# Side-chain replacements in a minibinder against a YqaJ viral recombinase family protein

The target was a YqaJ viral recombinase family protein from Polaromonas.

Target sequence: MKGFPMRNLNPDNTWTPAPTGLTVTLGRHQDSDASANEPHFERGIYSSEAAAIMGLDPKRSMLDIWHEKQGLLIQTQTPAGQHGQCSWDLIEPLVALVYSKRTGNPVKRVSKTLRSSEHPWMGAAIRWEVQSSEVRLLHCLQIASEDLSLWQGGVPEHVKVDIGHLQAVTGQQAVDLAVLAGGRSVQLYRVERDEVLIERLIEAEARFWGYVERGQAPNPNCS

Starting binder: MREEKDFEDRFIEEFLTFMREFLQFFKDGRKDNVKEYIEYLEKQEKKFDKEAEEYGLSDLSREVRKLFRVFRNLFKEIYREMEQQ

A model of the two together, with the target as the first chain:
Amino acid sequence: MKGFPMRNLNPDNTWTPAPTGLTVTLGRHQDSDASANEPHFERGIYSSEAAAIMGLDPKRSMLDIWHEKQGLLIQTQTPAGQHGQCSWDLIEPLVALVYSKRTGNPVKRVSKTLRSSEHPWMGAAIRWEVQSSEVRLLHCLQIASEDLSLWQGGVPEHVKVDIGHLQAVTGQQAVDLAVLAGGRSVQLYRVERDEVLIERLIEAEARFWGYVERGQAPNPNCS
Amino acid sequence: MREEKDFEDRFIEEFLTFMREFLQFFKDGRKDNVKEYIEYLEKQEKKFDKEAEEYGLSDLSREVRKLFRVFRNLFKEIYREMEQQ
């Protein structure tokens, strides 16, 4: 039991907070050093926004994303939102570790932001690389218990769209997903490249980006 | 209230500090004693839970319990995968 955390923690019930503040950034898609620029802070569309732009995101609309790109809606850093991002920064490496142990594929945490040369408004944040002959990227995510039903048939369409965006920017044929399901277990999936989906996605995002550049709100019923 | 917010911020910072230190210890240490890690996390959960109740932070106490559960489940899954190797 040498070095077990009890000896490395203050055992005296002294939970007095340190005087240093904690900085947390909402919507972060980068590595653990999240004090820098958010991907959506740089002008462009990133993978987590793709489904909303196509009207497939169960929680956010295309109009919500448009407001964010115009600077009219800044996600407030509530205590709950701040702690959700910090918690994921702690959880994600464990999820990646489960993936690595189950598949035998070594993983590497990285902090890369890529941008499509063909479609300069498309960006992607890469957090995990995989050493495997079949796949180069690992995407980790978590699903709240109330959203588990969306996954009963496998990877939902809105997630496939987000991954398709990632594939379009990176050129990857496959992306592995490690999904913490309801806080209970990690489920593994592979999303193969779907050129038809990616083509539709690029068209929808190009139209959307036009609205952003013109400062014109998209009409959800006509897009 | 402002008092609740002050306690919440301090509690959260201490909790996150604890979790970062624990995860670093886990990364550096042996992983074949998962049951001991789980038992330690259960004791720490009760400690954080009690402190949250003392500060009147019942919503945060619920979130803390959820996070401890997530970590225990992940440690159990990591241990299971290591046994299959």

No binding was measured here; structures and outcomes alike are computed predictions.

1. The first mutant carried phenylalanine in place of Leu16 and isoleucine in place of Val70. It was predicted to stabilize the complex and became the incumbent. On the binder's first helix, Leu16 had touched only the target's Cys86; in the shifted pose, the broader ring also reached His83, Ser87 and Leu90. On the third helix, Ile70 kept valine's contacts with target Ile91 and Gly183. Added nonpolar surface may have helped, but neither replacement can be credited separately.

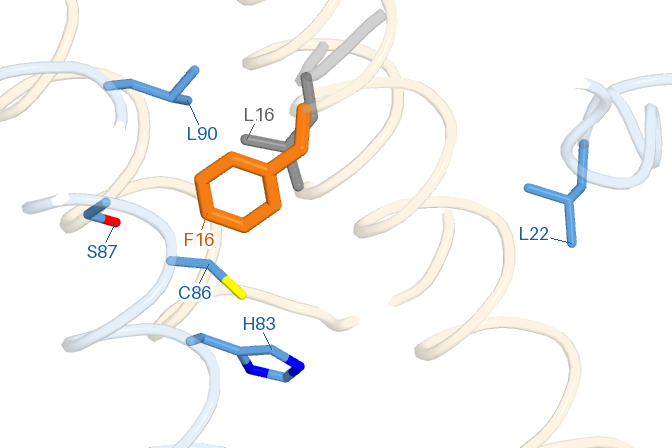
Phenylalanine in place of Leu16 near target His83, Cys86, Ser87 and Leu90, with the old side chain gray, the new one orange and target residues blue. These views use one predicted model apiece and draw its polar contacts as dashes; a bond that most other predictions lack is treated as absent in the text.

2. Arginine in place of Phe7, with methionine in place of Ile70, gave a large predicted loss and left the incumbent standing. The mutant could not be placed confidently on the target. Phe7, on the first helix, had made no lasting target contact, whereas Ile70 had rested against target Ile91 and Gly183. That spot may suit a compact, branched side chain better than flexible methionine, though the arginine could also have been responsible.

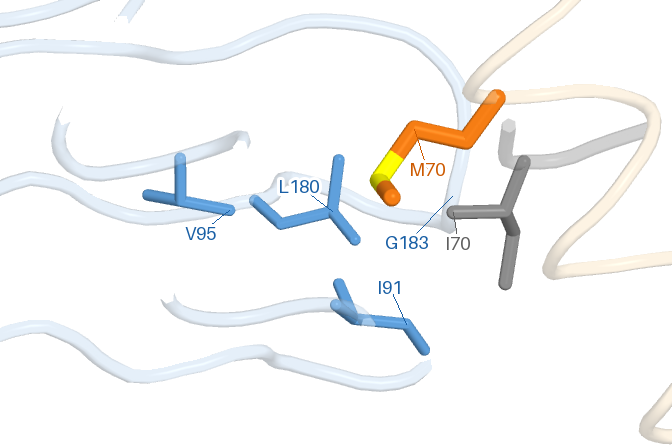
Methionine in place of Ile70, overlaid on the earlier pose near target Ile91, Val95, Leu180 and Gly183.

3. With asparagine in place of Glu14 and tyrosine in place of Phe18, both on the first helix, the mutant came out behind in the prediction and was set aside. Its pose was uncertain. Glu14 had lain against the target's Trp15, and Phe18 had grazed its Leu9. Such modest contacts explain little, although asparagine favors helices less than glutamate does.

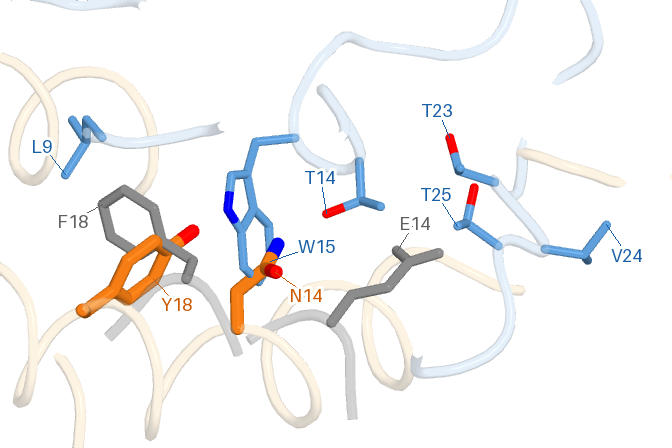
Asparagine in place of Glu14 and tyrosine in place of Phe18, overlaid on the earlier pose near target Leu9, Thr14 and Trp15.

4. Aspartate in place of Glu21 and tryptophan in place of Glu51 made a much poorer predicted binder, which was dropped. No reliable pose emerged. Glu21 had only brushed target Leu9, and Glu51, on the second helix, had no persistent target partner, so the contacts do not account for the loss. Aspartate's low helix propensity or tryptophan's bulk might have disturbed the binder itself.

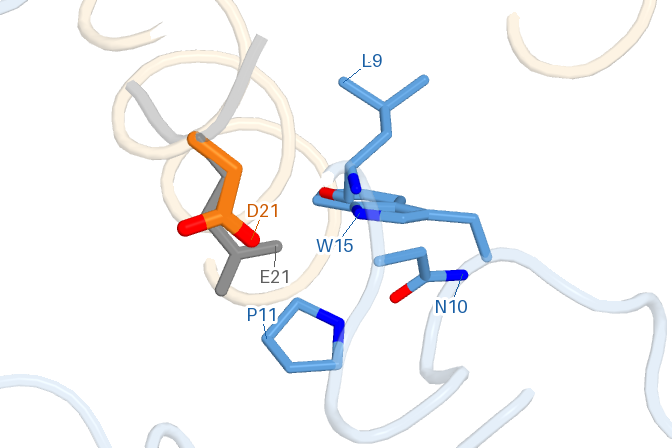
Aspartate in place of Glu21, overlaid on the earlier pose beside target Leu9, Asn10, Pro11 and Trp15.

5. Next came asparagine in place of Phe7 and aspartate in place of Leu23. The pair was predicted to destabilize the complex and was not kept. Leu23 had reached from the first helix to the target's Leu90 and Leu94; the mutant had no dependable pose. Burying a carboxylate against leucines strips away its water without supplying a polar partner, a plausible cause, although Phe7 was also removed.

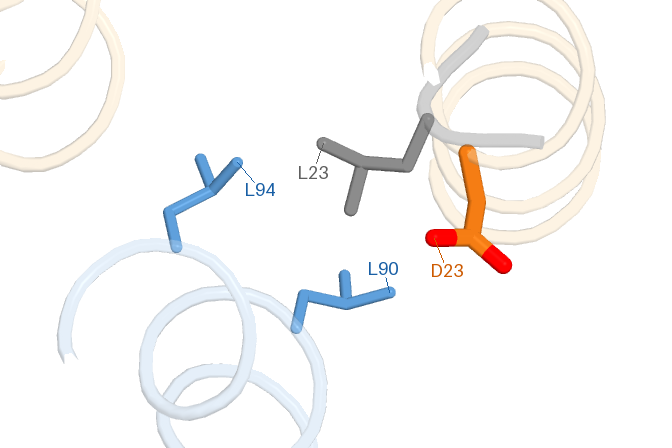
Aspartate in place of Leu23, overlaid on the earlier pose beside target Leu90 and Leu94.

6. A mutant with arginine in place of Phe25 and glutamine in place of Asn73 fell far behind the incumbent in the prediction. Its placement was unresolved. Phe25 had contacted Phe4, Pro5 and Leu9 near the target's N terminus, nonpolar company ill suited to arginine. Asn73, on the third helix, had touched target Arg184 and hydrogen-bonded to the backbone of Gly183. Glutamine's extra methylene may have put its amide out of position for that bond.

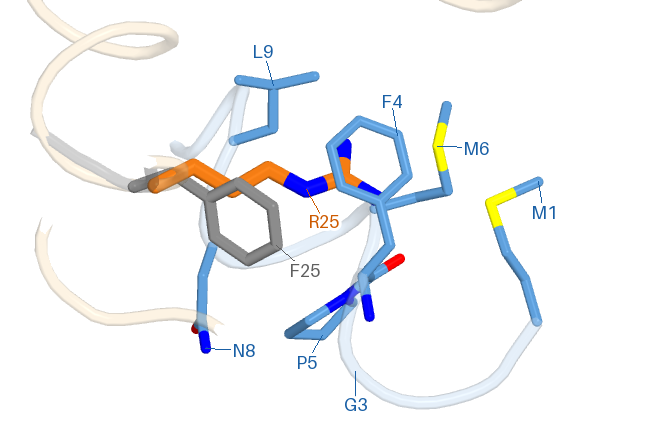
Arginine in place of Phe25, overlaid on the earlier pose near target Phe4, Pro5 and Leu9.

7. Leucine in place of Phe18, together with tyrosine in place of Phe71, produced a predicted loss, and the incumbent stayed. The modelled pose was unreliable. Phe18 had made only glancing contact with the target, but Phe71, on the third helix, had nestled against target Leu90, Ile91 and Leu94. Those side chains offer a hydroxyl no hydrogen-bond partner, which may have counted against tyrosine.

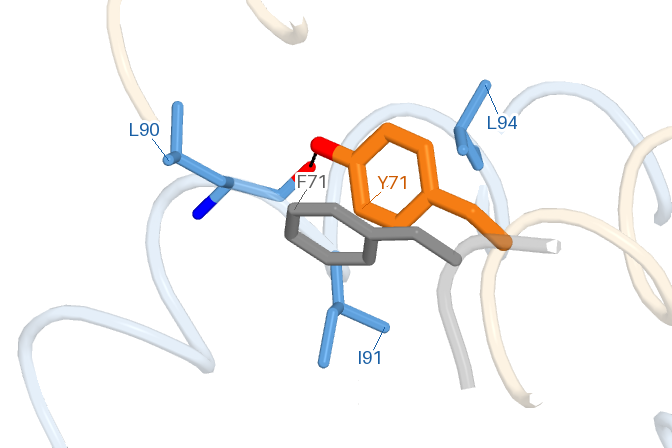
Tyrosine in place of Phe71, with target Leu90, Ile91 and Leu94.

8. Lysine in place of Phe7 and histidine in place of Phe71 were predicted to destabilize the complex severely and were discarded. Again no pose could be trusted. Histidine, like tyrosine, would bring polar atoms to the target's Leu90, Ile91 and Leu94, suggesting that this patch prefers a purely hydrocarbon ring. However, every mutant lacking Phe7 had also lost ground, so that residue may have supported the binder's own fold.

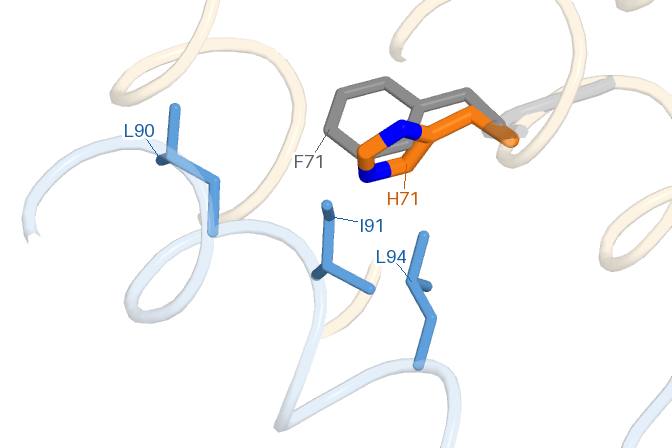
Histidine in place of Phe71, overlaid on the earlier pose against target Leu90, Ile91 and Leu94.

9. Isoleucine in place of Met19 and phenylalanine in place of Lys27 brought a large predicted gain, and this mutant became the incumbent. Both sit on the first helix. Met19 had skimmed target Leu90, which Ile19 met more fully. Lys27 had held no steady contact, whereas Phe27 settled among target Leu22, Val24, Leu26, Pro93 and Leu94. As the pose shifted, the binder's Leu23 reached target Leu26, and its Gln24 hydrogen-bonded to the backbone of target Val24 and Leu26. Filling the nonpolar space between the target's loop and helix is an attractive explanation, though Phe27 was not tested alone.

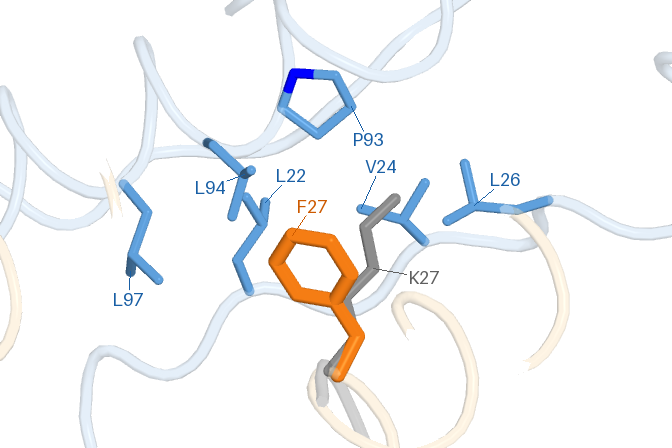
Phenylalanine in place of Lys27 among target Leu22, Val24, Leu26, Pro93 and Leu94, with the old binder overlaid on the new pose.

10. Asparagine in place of Phe16 and leucine in place of Arg30 left predicted binding essentially unchanged, so the incumbent was retained. Phe16 had contacted target His83, Cys86 and Leu90; Asn16 instead touched target Leu26 and hydrogen-bonded to its backbone. Binder loop position 30 engaged nothing steadily either way. In the shifted pose, the binder's Phe15, Tyr37 and Tyr40 found target Leu26, Phe4 and Met1, respectively, while its Arg20 left Leu90, Leu23 left Leu26, and Gln24 lost its bond to Val24. Gains and losses apparently balanced.

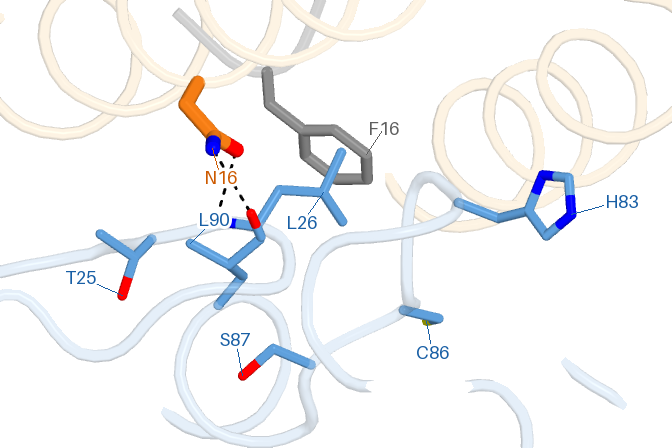
Asparagine in place of Phe16, with target Leu26, His83, Cys86 and Leu90.

11. The mutant bearing lysine in place of Gln24 and proline in place of Lys31 was a much poorer predicted binder and went no further. Gln24 had hydrogen-bonded to the backbone of target Val24 and Leu26, and Lys31, in a binder loop, had touched target Leu9. Neither new residue held a contact. The pose moved, also separating binder Arg20 from target Leu90 and binder Leu23 from target Leu26. Glutamine can both donate and accept hydrogen bonds, while lysine only donates, which may explain the loss; proline could also have reshaped the loop.

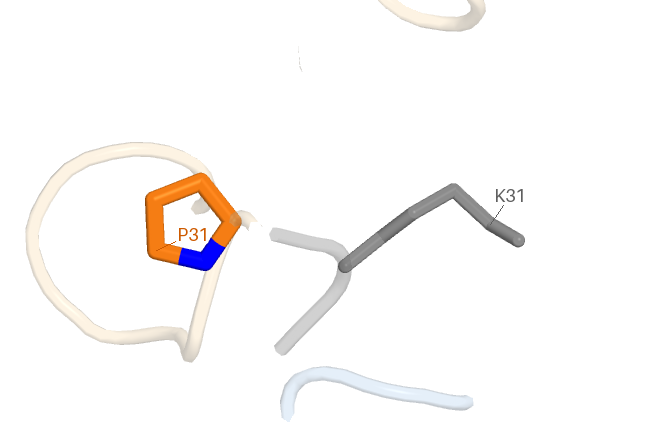
Proline in place of Lys31, with the old binder overlaid on the new pose and no target residue near enough to draw.

12. Histidine in place of Phe18 and tyrosine in place of Arg20 led to a large predicted loss and were rejected. No convincing pose remained. Phe18 had rested on target Phe4, while Arg20 had touched target Leu90 and formed a salt bridge with target Asp31. Tyrosine cannot supply that charge. Every replacement of Phe18 had also accompanied a loss, so either position could have mattered.

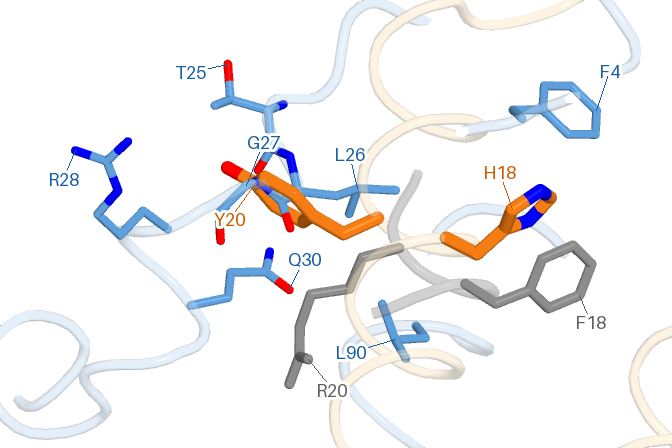
Tyrosine in place of Arg20 and histidine in place of Phe18, overlaid on the earlier pose near target Phe4, Arg28 and Leu90.

13. With phenylalanine in place of Tyr37 and glutamate in place of Ile70, the mutant came out far behind in the prediction, and the incumbent held. Its pose was indeterminate. Tyr37, on the second helix, had no stable target contact. Glutamate would bring a charge to where Ile70 had met target Ile91 and Gly183. Like the methionine result, this suggests a preference there for compact, branched hydrocarbons.

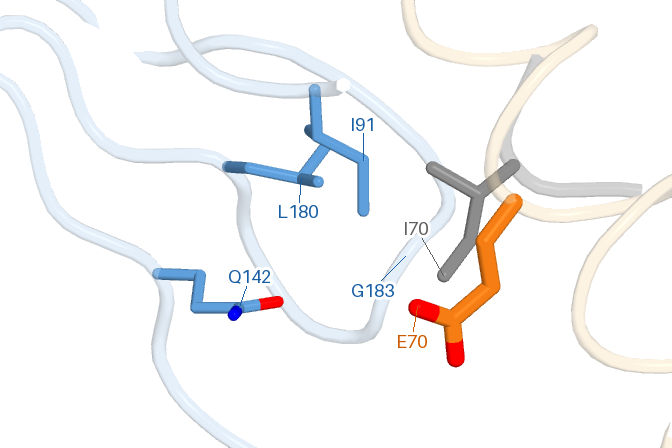
Glutamate in place of Ile70, overlaid on the earlier pose near target Ile91, Gln142, Leu180 and Gly183.

14. Tyrosine in place of Phe22 and phenylalanine in place of Glu36 were predicted to destabilize the complex greatly and were not carried forward. Tyr22 lost phenylalanine's contact with target Phe4, while second-helix position 36, previously unengaged, reached target Leu9 and Asn10. In the altered pose, binder Phe25 gained target Trp15 and binder Phe27 gained target Leu97. However, the binder's Arg20 left target Leu90, and its Gln24 lost its bonds to the target backbone. The new contacts seemingly could not compensate.

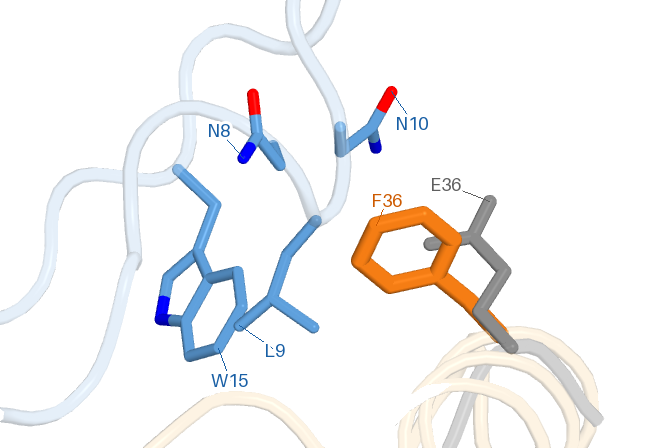
Phenylalanine in place of Glu36, with target Asn8, Leu9, Asn10 and Trp15.

15. Isoleucine in place of Leu67 and serine in place of Glu81, both on the third helix, gave a large predicted loss and were set aside. Ile67 still touched target Ser87. Glu81 had lain along target Lys101 and Arg102, forming a salt bridge with the latter; short, neutral serine kept only Lys101. The pose shifted, and binder Phe22 left target Phe4. The missing charge pair is a likely contributor, though the replacements were not separated.

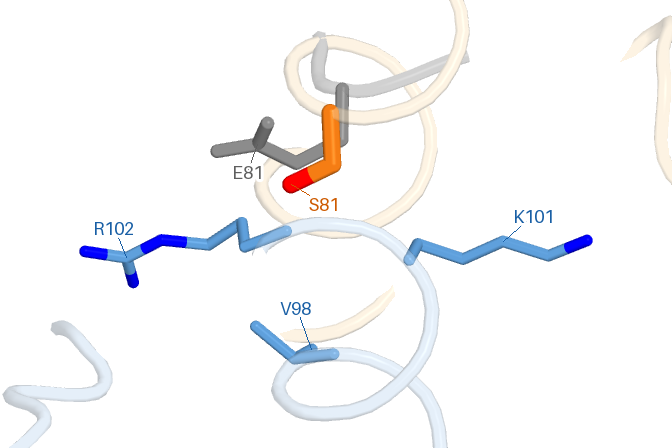
Serine in place of Glu81 near target Val98, Lys101 and Arg102, with the old binder overlaid on the new pose.

16. Tyrosine in place of both Glu77 and Ile78 made a far poorer predicted binder, leaving the incumbent in place. The mutant could not be positioned with confidence. From the third helix, Glu77 had touched target Val98 and Ser185, formed a salt bridge with Arg102 and hydrogen-bonded to the backbone of Val186. Ile78 had fitted against target Leu97 and Val98. The tyrosines removed a charge and probably crowded this closely fitted surface.

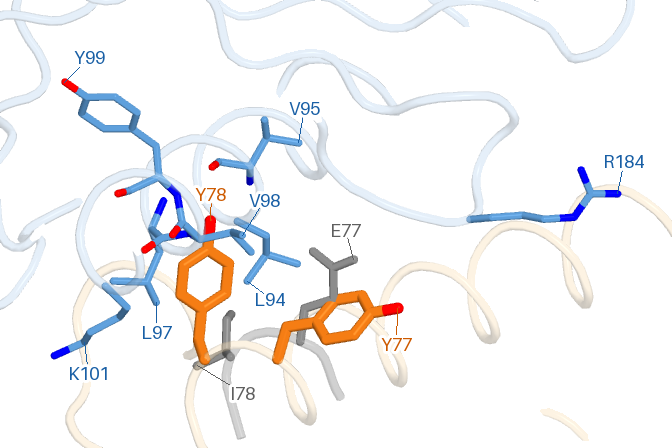
Tyrosine in place of Glu77 and Ile78, overlaid on the earlier pose near target Leu97, Val98, Lys101 and Arg184.

17. Tyrosine in place of Phe27, paired with phenylalanine in place of Ile78, came out far behind in the prediction and was dropped. No credible pose was found. The hydroxyl at position 27 would enter the nonpolar cluster of target Leu22, Val24, Leu26, Pro93 and Leu94. At position 78, a ring had again replaced isoleucine, perhaps too bulky beside target Leu97 and Val98. Either could explain the result.

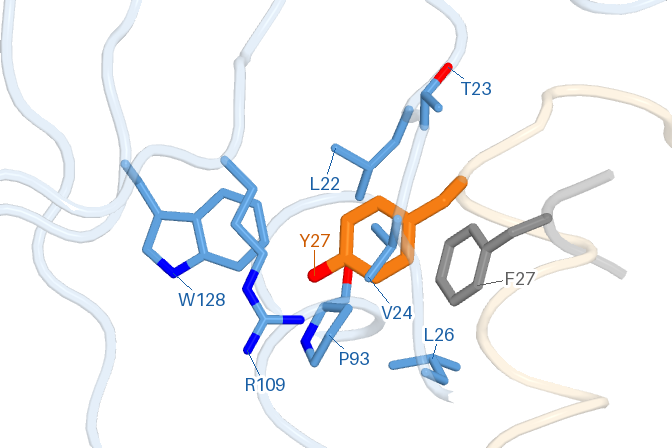
Tyrosine in place of Phe27, overlaid on the earlier pose near target Leu22, Val24, Leu26 and Pro93.

18. Valine in place of both Ile12 and Tyr40 yielded a better predicted binder, which became the incumbent. Val12, on the first helix, kept isoleucine's contact with target His83. Val40, on the second, gave up tyrosine's contacts with target Phe4 and Pro5, and as the pose shifted, binder Phe22 and Phe25 also left Phe4. These contacts do not explain the gain, but they suggest that holding the target's N terminus was dispensable.

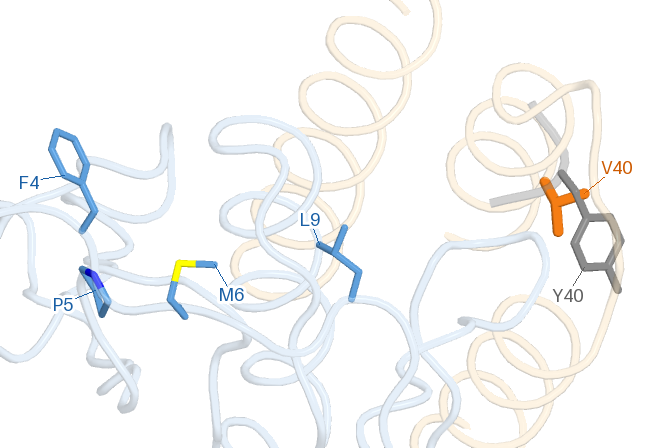
Valine in place of Tyr40, with target Phe4, Pro5, Met6 and Leu9.

Mutant 18 was the best design overall, a far better predicted binder than the start, with a confidently modelled interface. It carried Val12, Phe16, Ile19, Phe27, Val40 and Ile70.

Final binder: MREEKDFEDRFVEEFFTFIREFLQFFFDGRKDNVKEYIEVLEKQEKKFDKEAEEYGLSDLSREVRKLFRIFRNLFKEIYREMEQQ

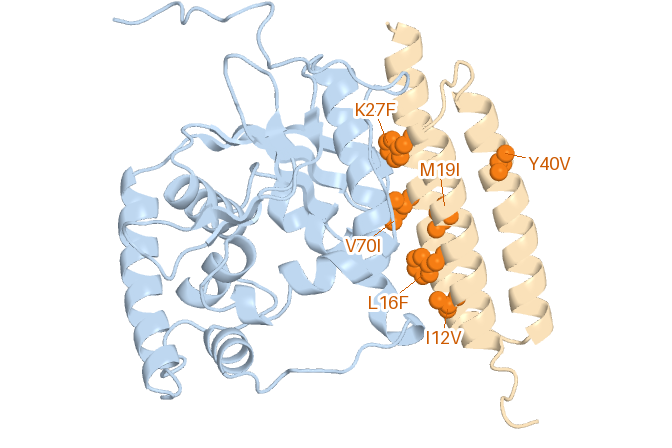
The final complex, with the target pale blue, the binder pale orange and side chains that differ from the start as orange spheres.

The predictions favored a binder whose first and third helices covered the target's nonpolar surface from Leu90 to Val98. Binder Leu23, Phe26, Phe71, Leu74, Phe75 and Ile78 converged on target Leu94, and Phe27 linked that surface to the target's Leu22–Val24 loop. The favored side chains were phenylalanine at 27 and 71, leucine at 23, and compact, branched hydrocarbons at 70 and 78. Position 16 appeared more tolerant.

Around this core, the predictions favored glutamates at binder positions 77 and 81 facing target Arg102, and amides at 24 and 73 bonding to exposed target backbone. They disfavored charges or hydroxyls in the core, rings at 78, and replacement of the binder's Phe7 or Phe18, while contacts near the target's N terminus offered no dependable benefit. Because every mutant combined replacements, these preferences at individual positions remain inferences.